The target is a YhbY family RNA-binding protein from a Candidatus Bathyarchaeota archaeon, and the binder is a nanobody of 122 residues.

Target sequence: MRGGQKISDVKGEGPSKKKFRRLSERSASAKPKIWVGKAGLTDEFITQLKKQLKVDKLVKVKVQKSFASVHGMNEITGAAAAATGAYVIDVRGRTFTLYREKDDVSETS

Starting nanobody: QVQLVESGGGLVQAGGSLRLSCAASGLTFRILAMGWFRQAPGKEREFVAAIAWGGTTVYADSVKGRFTISRDNSKNTQYLQMNSLKPEDTAVYYCAALVRLSEGSPGGFWYWGQGTQVTVSS

The two are predicted to dock like this:
Amino acid sequence: MRGGQKISDVKGEGPSKKKFRRLSERSASAKPKIWVGKAGLTDEFITQLKKQLKVDKLVKVKVQKSFASVHGMNEITGAAAAATGAYVIDVRGRTFTLYREKDDVSETS
Amino acid sequence: QVQLVESGGGLVQAGGSLRLSCAASGLTFRILAMGWFRQAPGKEREFVAAIAWGGTTVYADSVKGRFTISRDNSKNTQYLQMNSLKPEDTAVYYCAALVRLSEGSPGGFWYWGQGTQVTVSS
């Protein structure tokens, strides 16, 4: 059918469906590697998270109760993912799990 | 399923200001965060600023105090106010959105706009 040019289907960038399921399974059994403390998403925390993502690719983050109660987990997760360019794999309780593709741009400076 | 359109780029003298806009359309109720990345010639794309759905903001160190990200109540448009611009701010600025895979899904992927050029002259 002719509807002119198809609506641009710029799909999101992320792992394949198969890989996403595997990452979700790994996330379910993973222990948190780093924590968001009372001070929140500080520059120091973001720097640490970027380094951890480079090493592990899949990083589970725990959020201190006091910070999570003020901002909400989806909001905190979205901001952290944005700051690191990572994909969100899971949000569960006071944890969230980020993934950064191995073939991403270099983070070495 | 999310489309992003940037506007507001251009040429400005150092010390000047610009305001970038990014309008989102499509399945916008799945947006978790929106933000800006930039890429200068010969450099890797870098994070600039982001705002989560509920209003929490994050900035790169290089722009703190000079740039302000905001979002209107509809959550379909975000703005980047860029003040005190420097030649090193010259880059293509990409609007980005972190979008939930499906309603109720915890996962999210990034969508990108086409970019808008910002050039800061001495």

The site includes a target helix running from Asn74 to Ala83, whose exposed face is rich in alanine and glycine, and the strand that follows it, Tyr87 to Val91. Leu41, Phe67 and His71 lie beside the helix, while Phe20 and the loop around Glu13 border the strand. Both chains are numbered sequentially, so nanobody positions follow no antibody numbering scheme. All structures and outcomes here are computed, not measured, with each change judged from its predicted interface.

## A33K+Y111W

What happens when lysine replaces Ala33 in the binder's CDR1 and tryptophan replaces Tyr111 in CDR3?

Prediction: A33K+Y111W comes out far behind the starting design. Ala33 originally rests against target Gly78, and Tyr111 against target Val10 and Gly12, but the variant cannot be placed reliably. A long, charged lysine may not fit so close to the helix, although the tryptophan could also be responsible. The starting sequence remains the working design, on which the next variant is built.

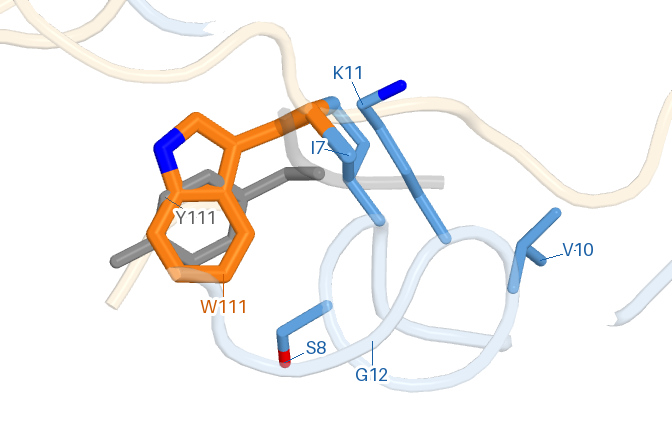
Y111W near target Val10 and Gly12, with the old side chain in gray, the new one in orange and target residues in blue. The close-ups each come from a single predicted structure, whose polar contacts are dashed; some don't hold up in repeat predictions, and the text doesn't count them.

## A52N

How does asparagine fare in place of Ala52 in CDR2?

Prediction: A52N is predicted to bind worse. The alanine's methyl group lies against target Glu75 and Ala79, and with asparagine no dependable binding arrangement emerges. A larger, polar amide is probably hard to accommodate against this part of the helix, and Ala52 stays.

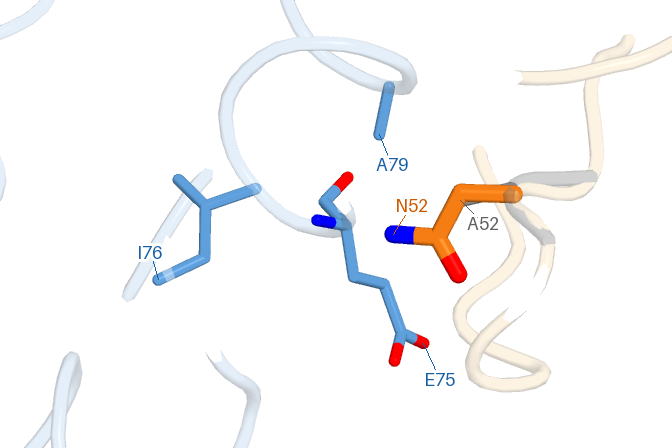
A52N laid onto the working design's pose, beside target Glu75, Ile76 and Ala79.

## L98S+G108Q

What follows from trading Leu98 for serine and Gly108 for glutamine, both in CDR3?

Prediction: With L98S+G108Q the modelled interaction gets weaker. In the working design, Leu98 touches target Gly78 and Val88, while Gly108 makes a backbone-to-backbone hydrogen bond with Val88. The variant's position on the target is uncertain. Lost nonpolar packing or crowding beside the strand could each explain the result, and neither change is kept.

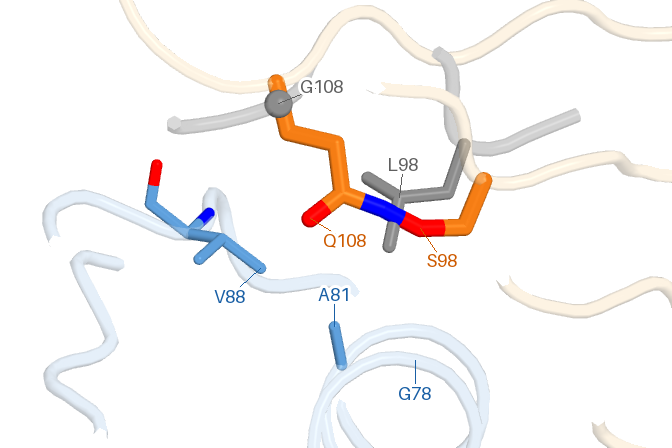
L98S+G108Q with target Gly78, Ala81 and Val88.

## W110Y

Does it matter whether the aromatic residue at CDR3 position 110 is tryptophan or tyrosine?

Prediction: W110Y is predicted to stabilize the complex and joins the working design. Tyrosine preserves the tryptophan's backbone hydrogen bond with target Glu13, its bond to the Ala86 backbone and its packing against Ala82 and Tyr87. It adds a hydrogen bond to the backbone of target Ala81 and settles against Gly85 and Ala86.

The slimmer ring, tipped with a hydroxyl, seems well matched to the backbone exposed where the helix ends. Other contacts adjust too: binder Val58 reaches target Leu41, for example, while binder Phe109 leaves target Phe20 and Tyr87.

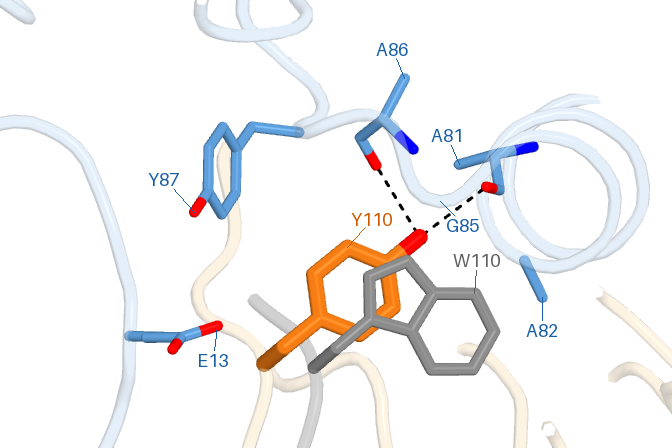
W110Y among target Glu13, Ala81, Ala82, Gly85, Ala86 and Tyr87.

## T56E+L101W

What is the effect of glutamate at CDR2 position 56 together with tryptophan at CDR3 position 101?

Prediction: T56E+L101W is predicted to bind far worse and is dropped. Thr56 hydrogen bonds to target Glu75 and Leu101 touches target Phe20, whereas the variant has no trustworthy placement. Repulsion between the glutamates is plausible, as is crowding by the tryptophan, but their effects cannot be separated.

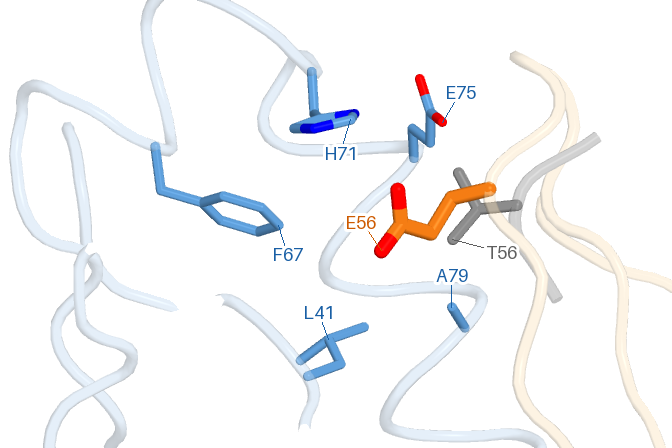
T56E near target Leu41, Phe67, His71, Glu75 and Ala79.

## T56K

What about a positive charge at position 56, with nothing else altered?

Prediction: T56K also falls far behind in the prediction, so threonine stays. Lysine might be expected to replace the threonine's hydrogen bond to target Glu75 with a salt bridge, yet no convincing complex forms in the model. A nearby opposite charge is apparently not enough, perhaps because the surroundings are partly nonpolar.

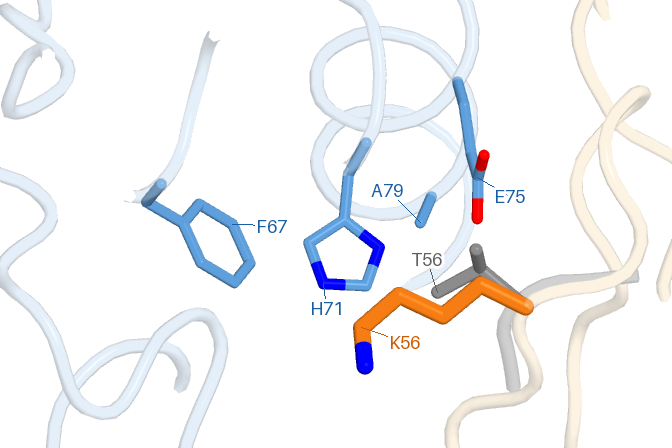
T56K beside target Phe67, His71, Glu75 and Ala79.

## W53S+T56I

How does the design respond to serine for Trp53 and isoleucine for Thr56, both in CDR2?

Prediction: The modelled interaction gets stronger, and W53S+T56I is carried forward. Trp53 only grazes target Glu75, and serine there makes no consistent contact. Ile56 gives up the threonine's side-chain hydrogen bond but keeps its backbone bond to Glu75, and it packs against target His71, Glu75, Ile76 and Ala79.

The binder shifts, bringing its Leu32 against target Asn74 and drawing its Val58 away from target Leu41. Covering nonpolar surface with isoleucine is a likely source of the gain, though this pair alone cannot establish that.

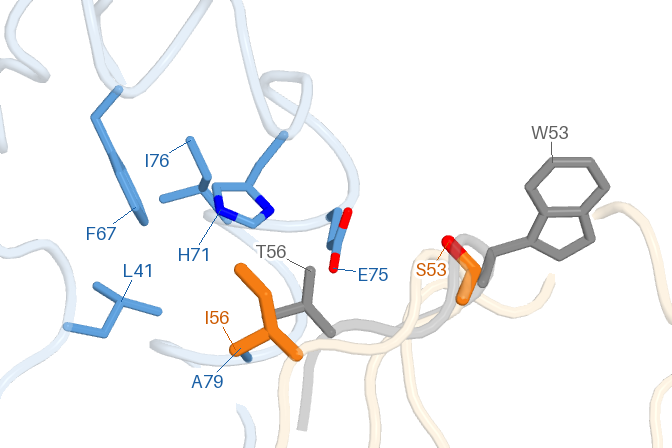
W53S+T56I with target His71, Glu75, Ile76 and Ala79.

## G108S+Y111R

What do serine at 108 and arginine at 111 do for CDR3?

Prediction: G108S+Y111R comes out about level in the prediction, leaving the working design unchanged. Ser108 retains the glycine's backbone bond with target Val88 and adds packing and a side-chain hydrogen bond there. Arg111 exchanges the tyrosine's contacts with target Lys11 and Gly12 for a salt bridge to Glu13.

As the pose moves, however, binder Phe109 leaves target Gly14 and Pro15, and binder Trp112 loses its hydrogen bond to Glu13. The gains and losses appear to cancel.

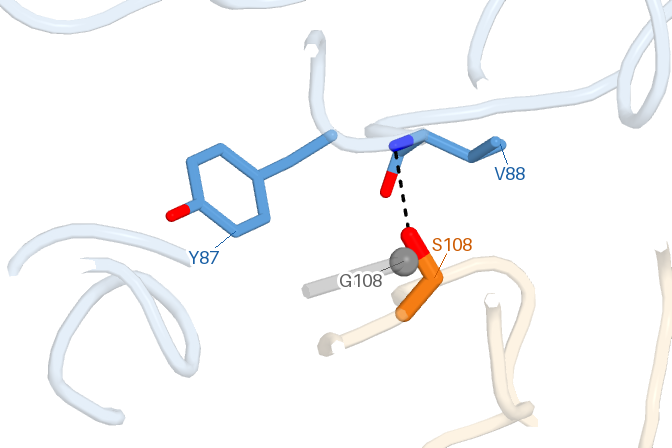
G108S next to target Tyr87 and Val88.

## I56T+Y110W

What if positions 56 and 110 return to threonine and tryptophan while Ser53 remains?

Prediction: I56T+Y110W is predicted to destabilize the complex greatly. Thr56 regains its side-chain bond to target Glu75 but loses His71, Ile76 and Ala79. In the shifted pose, Trp110 lacks the tyrosine's hydrogen bonds to the target backbone at Ala81 and Ala86. Ser53 evidently cannot sustain the earlier gains alone, and Ile56 and Tyr110 are retained.

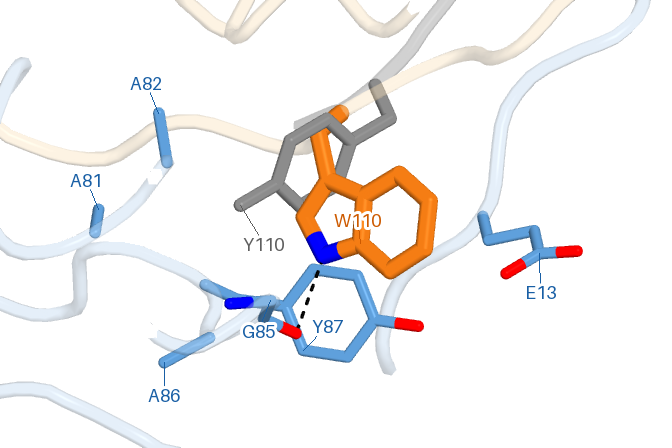
Y110W among target Glu13, Ala81, Gly85, Ala86 and Tyr87.

## G54A+G107L

What comes of replacing Gly54 in CDR2 with alanine and Gly107 in CDR3 with leucine?

Prediction: G54A+G107L is predicted to bind worse, so both glycines stay. Each glycine only brushes the target. Ala54 gains packing and a backbone hydrogen bond with target Glu75, and Leu107 lies against target Phe20 and Ile89. These added contacts do not explain the decline. One possibility is that either loop needs a backbone shape that glycine adopts more easily.

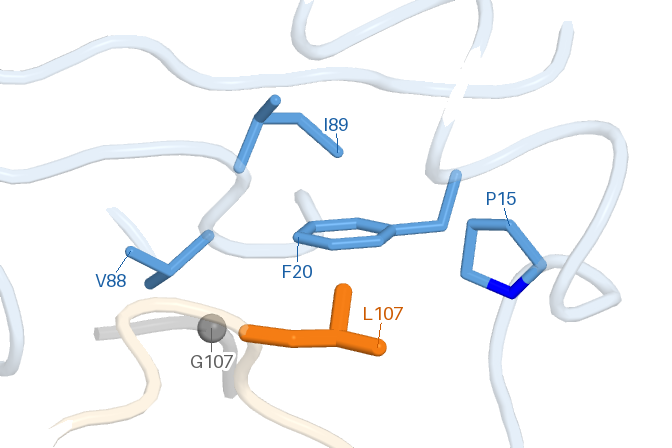
G107L near target Pro15, Phe20, Val88 and Ile89.

## I56S

How does a small, polar serine compare with isoleucine at position 56?

Prediction: The modelled interaction gets much weaker with I56S, which is set aside. Isoleucine spans target His71, Glu75, Ile76 and Ala79, while the serine variant finds no well-defined pose. Serine is probably too short and too polar to cover that patch.

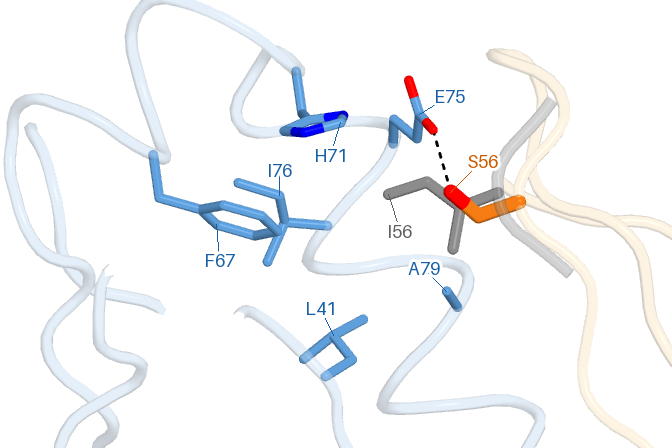
I56S with target His71, Glu75, Ile76 and Ala79.

## G55K+I56Q

What happens with lysine at 55 and glutamine at 56, side by side in CDR2?

Prediction: G55K+I56Q lands far behind in the prediction and is not kept. Gly55's backbone hydrogen bond to target Glu75 disappears, and the lysine hardly reaches that residue. Gln56 still contacts Glu75 and forms a hydrogen bond to target His71, but it loses the packing against Ile76 and Ala79. Either loss could matter, and the new polar contact does not seem to compensate.

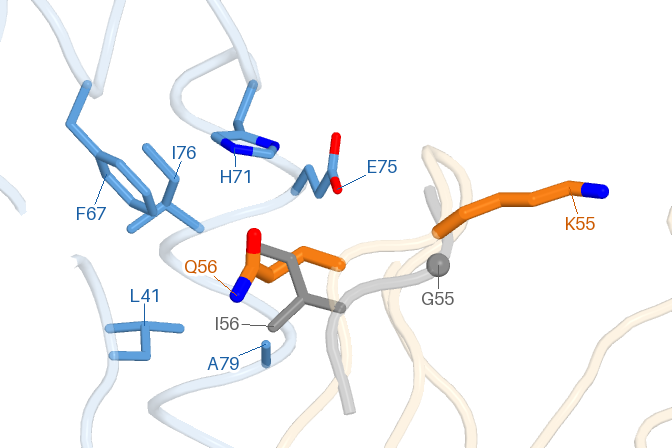
G55K+I56Q beside target His71, Glu75, Ile76 and Ala79.

## I56F

How does a larger hydrophobic residue, phenylalanine, do at position 56?

Prediction: I56F is predicted to bind worse, and isoleucine stays. The ring reaches target Leu41 and Phe67 and still touches His71 and Ala79, but it gives up Glu75 and Ile76. The backbone hydrogen bonds from binder positions 55 and 56 to Glu75 also vanish. This suggests that the ring suits the patch chemically but pushes the loop off the helix.

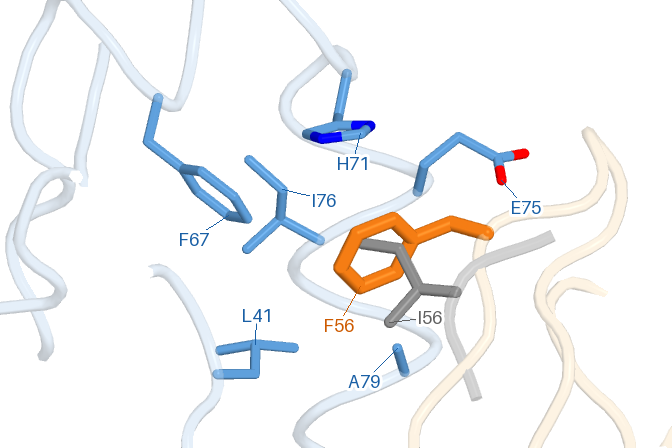
I56F among target Leu41, Phe67, His71, Glu75 and Ala79.

## L32Y

What does tyrosine do in place of Leu32 in CDR1?

Prediction: L32Y comes out far ahead in the prediction and enters the working design. Leucine touches only target Asn74, whereas tyrosine keeps that contact and extends to Gly78 and Val88. Because Gly78 has no side chain, it likely leaves room for a flat ring to lie across the helix and reach the neighboring strand.

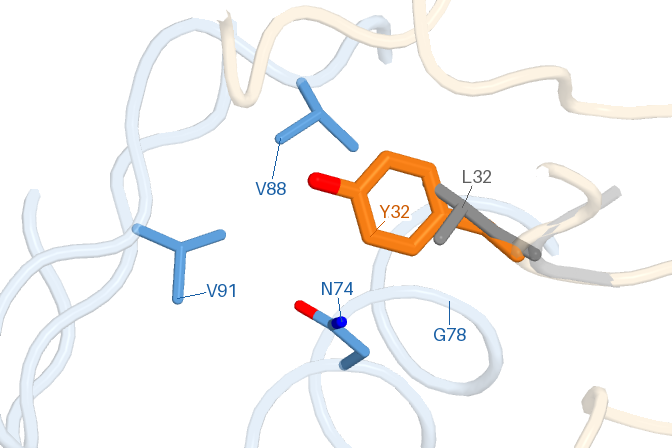
L32Y with target Asn74, Gly78, Val88 and Val91.

## V58H

What is the result of exchanging Val58 in CDR2 for histidine?

Prediction: V58H is predicted to destabilize the complex severely. Valine sits against target Ala83 at the end of the helix, and the histidine variant cannot be positioned with any certainty. Its bigger, more polar ring may fit poorly against that small nonpolar surface. Val58 is kept.

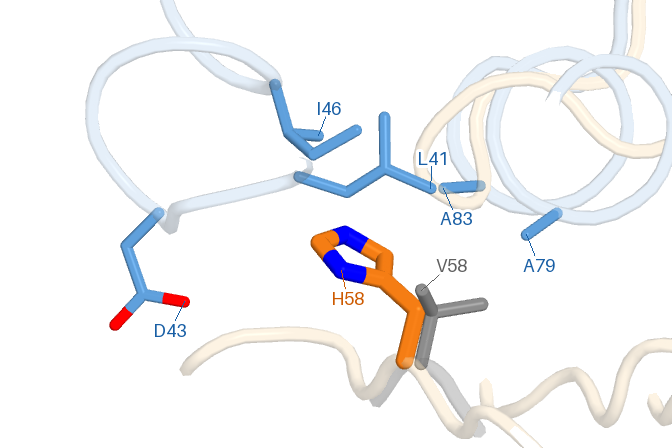
V58H laid onto the working design's pose, near target Leu41, Asp43, Ala79 and Ala83.

## I56D

How does aspartate behave at position 56?

Prediction: With I56D, predicted binding is far worse, and the change is discarded. Ile56 now touches target Leu41 as well as His71, Glu75, Ile76 and Ala79, while the variant yields no reliable complex. Aspartate would put a negative charge on a largely nonpolar patch next to Glu75, which probably costs both lost hydration and repulsion.

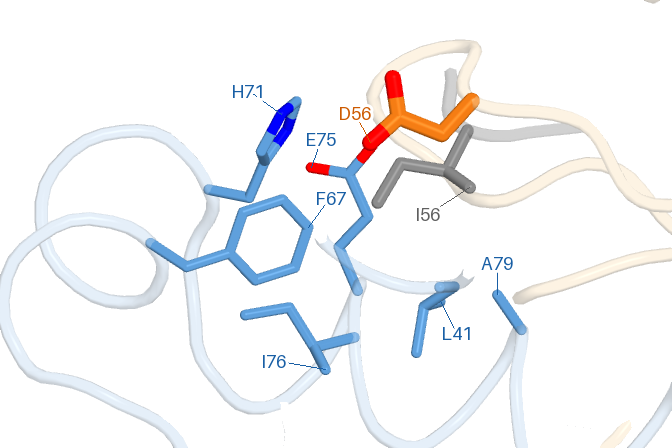
I56D superimposed on the working design's pose, beside target Leu41, His71, Glu75 and Ile76.

## I56T

With Tyr32 and Tyr110 in place, what does restoring threonine at 56 do by itself?

Prediction: I56T makes the modelled interaction much weaker, so Ile56 remains. The isoleucine's broad packing gives way to an uncertain pose. Both residues branch close to the backbone, but threonine is shorter and carries a hydroxyl. This comparison isolates position 56 and suggests that nonpolar coverage is worth more there than a side-chain hydrogen bond to target Glu75.

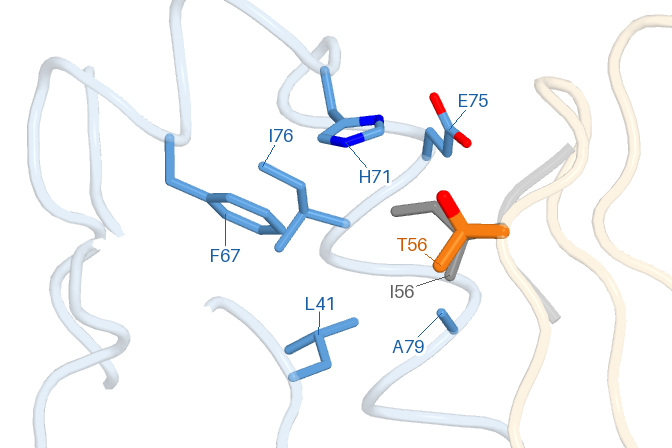
I56T laid onto the working design's pose, with target Leu41, His71, Glu75, Ile76 and Ala79.

## A52G

What if Ala52 in CDR2 shrinks to glycine?

Prediction: A52G comes out behind in the prediction and is not adopted. The alanine's packing against target Glu75 and Ala79 dwindles to a faint touch on Glu75. New contacts elsewhere, including binder Ile56 with target Phe67, apparently do not make up for it. Since asparagine also loses here, the space seems best suited to a methyl group.

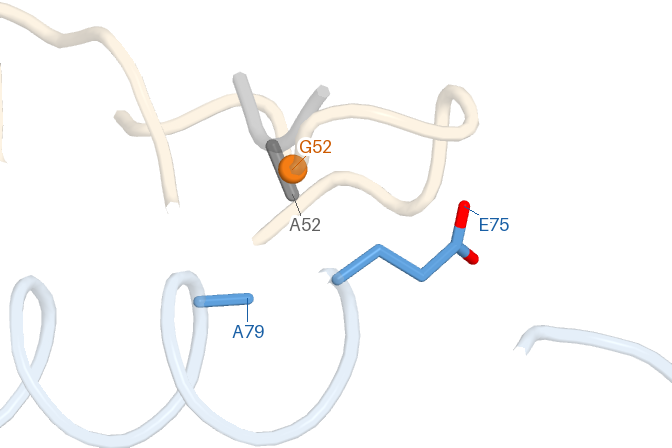
A52G next to target Glu75 and Ala79.

## G54D+L101T

How do aspartate at CDR2 position 54 and threonine at CDR3 position 101 fare together?

Prediction: G54D+L101T is predicted to bind far worse, and the working design stands. Where glycine only skims target Glu75, Asp54 brings a like charge close to it, while also hydrogen bonding to target His71. Thr101 touches target Val88 instead of Phe20. The binder moves, and its Tyr32 loses contact with target Asn74, Gly78 and Val88. That loss may account for much of the decline, though either change could set it off.

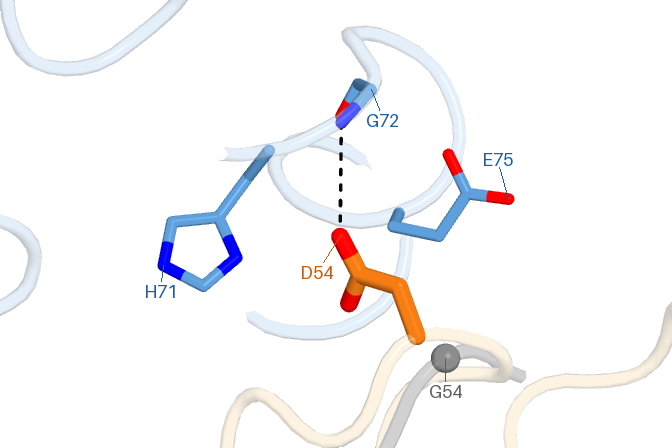
G54D near target His71, Gly72 and Glu75.

## The resulting design

The best design overall carries L32Y+W53S+T56I+W110Y. It comes out far ahead of the start in the prediction, with a confidently modelled interface.

Final nanobody: QVQLVESGGGLVQAGGSLRLSCAASGLTFRIYAMGWFRQAPGKEREFVAAIASGGITVYADSVKGRFTISRDNSKNTQYLQMNSLKPEDTAVYYCAALVRLSEGSPGGFYYWGQGTQVTVSS

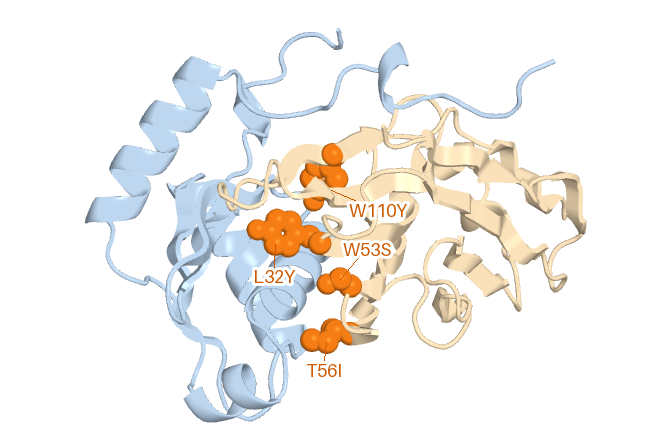
The whole final complex, with the target in pale blue, the binder in pale orange and the side chains that differ from the start as orange spheres.

## What this target wants from a binder

The predictions favor close, largely nonpolar packing along the target helix, with the clearest preferences at binder positions 32, 56 and 110. Tyrosine at 32 spans target Gly78 and Val88. Tyrosine at 110 hydrogen bonds to the target backbone at Ala81 and Ala86. Position 56 does best with isoleucine, a medium-sized hydrophobic residue that covers the patch around target Ile76 and Ala79 while the CDR2 backbone stays bonded to Glu75.

Around these, the predictions favor keeping the binder's compact Ala52 and Val58. Its Ala33, Leu98, Leu101 and glycines at 54, 55 and 107 are reasonable to retain, although the evidence comes only from paired changes. The final model also holds CDR3 through backbone hydrogen bonds to target Val88 and Glu13, and positions 108 and 111 show some tolerance.

The things to avoid are polar or charged residues and the bulkier phenylalanine at 56, larger polar residues at 52 and 58, and glycine at 52. No variant that adds a charge near target Glu75 is predicted to help, and extra contacts are no guarantee of better predicted binding, especially when they displace existing packing or backbone hydrogen bonds.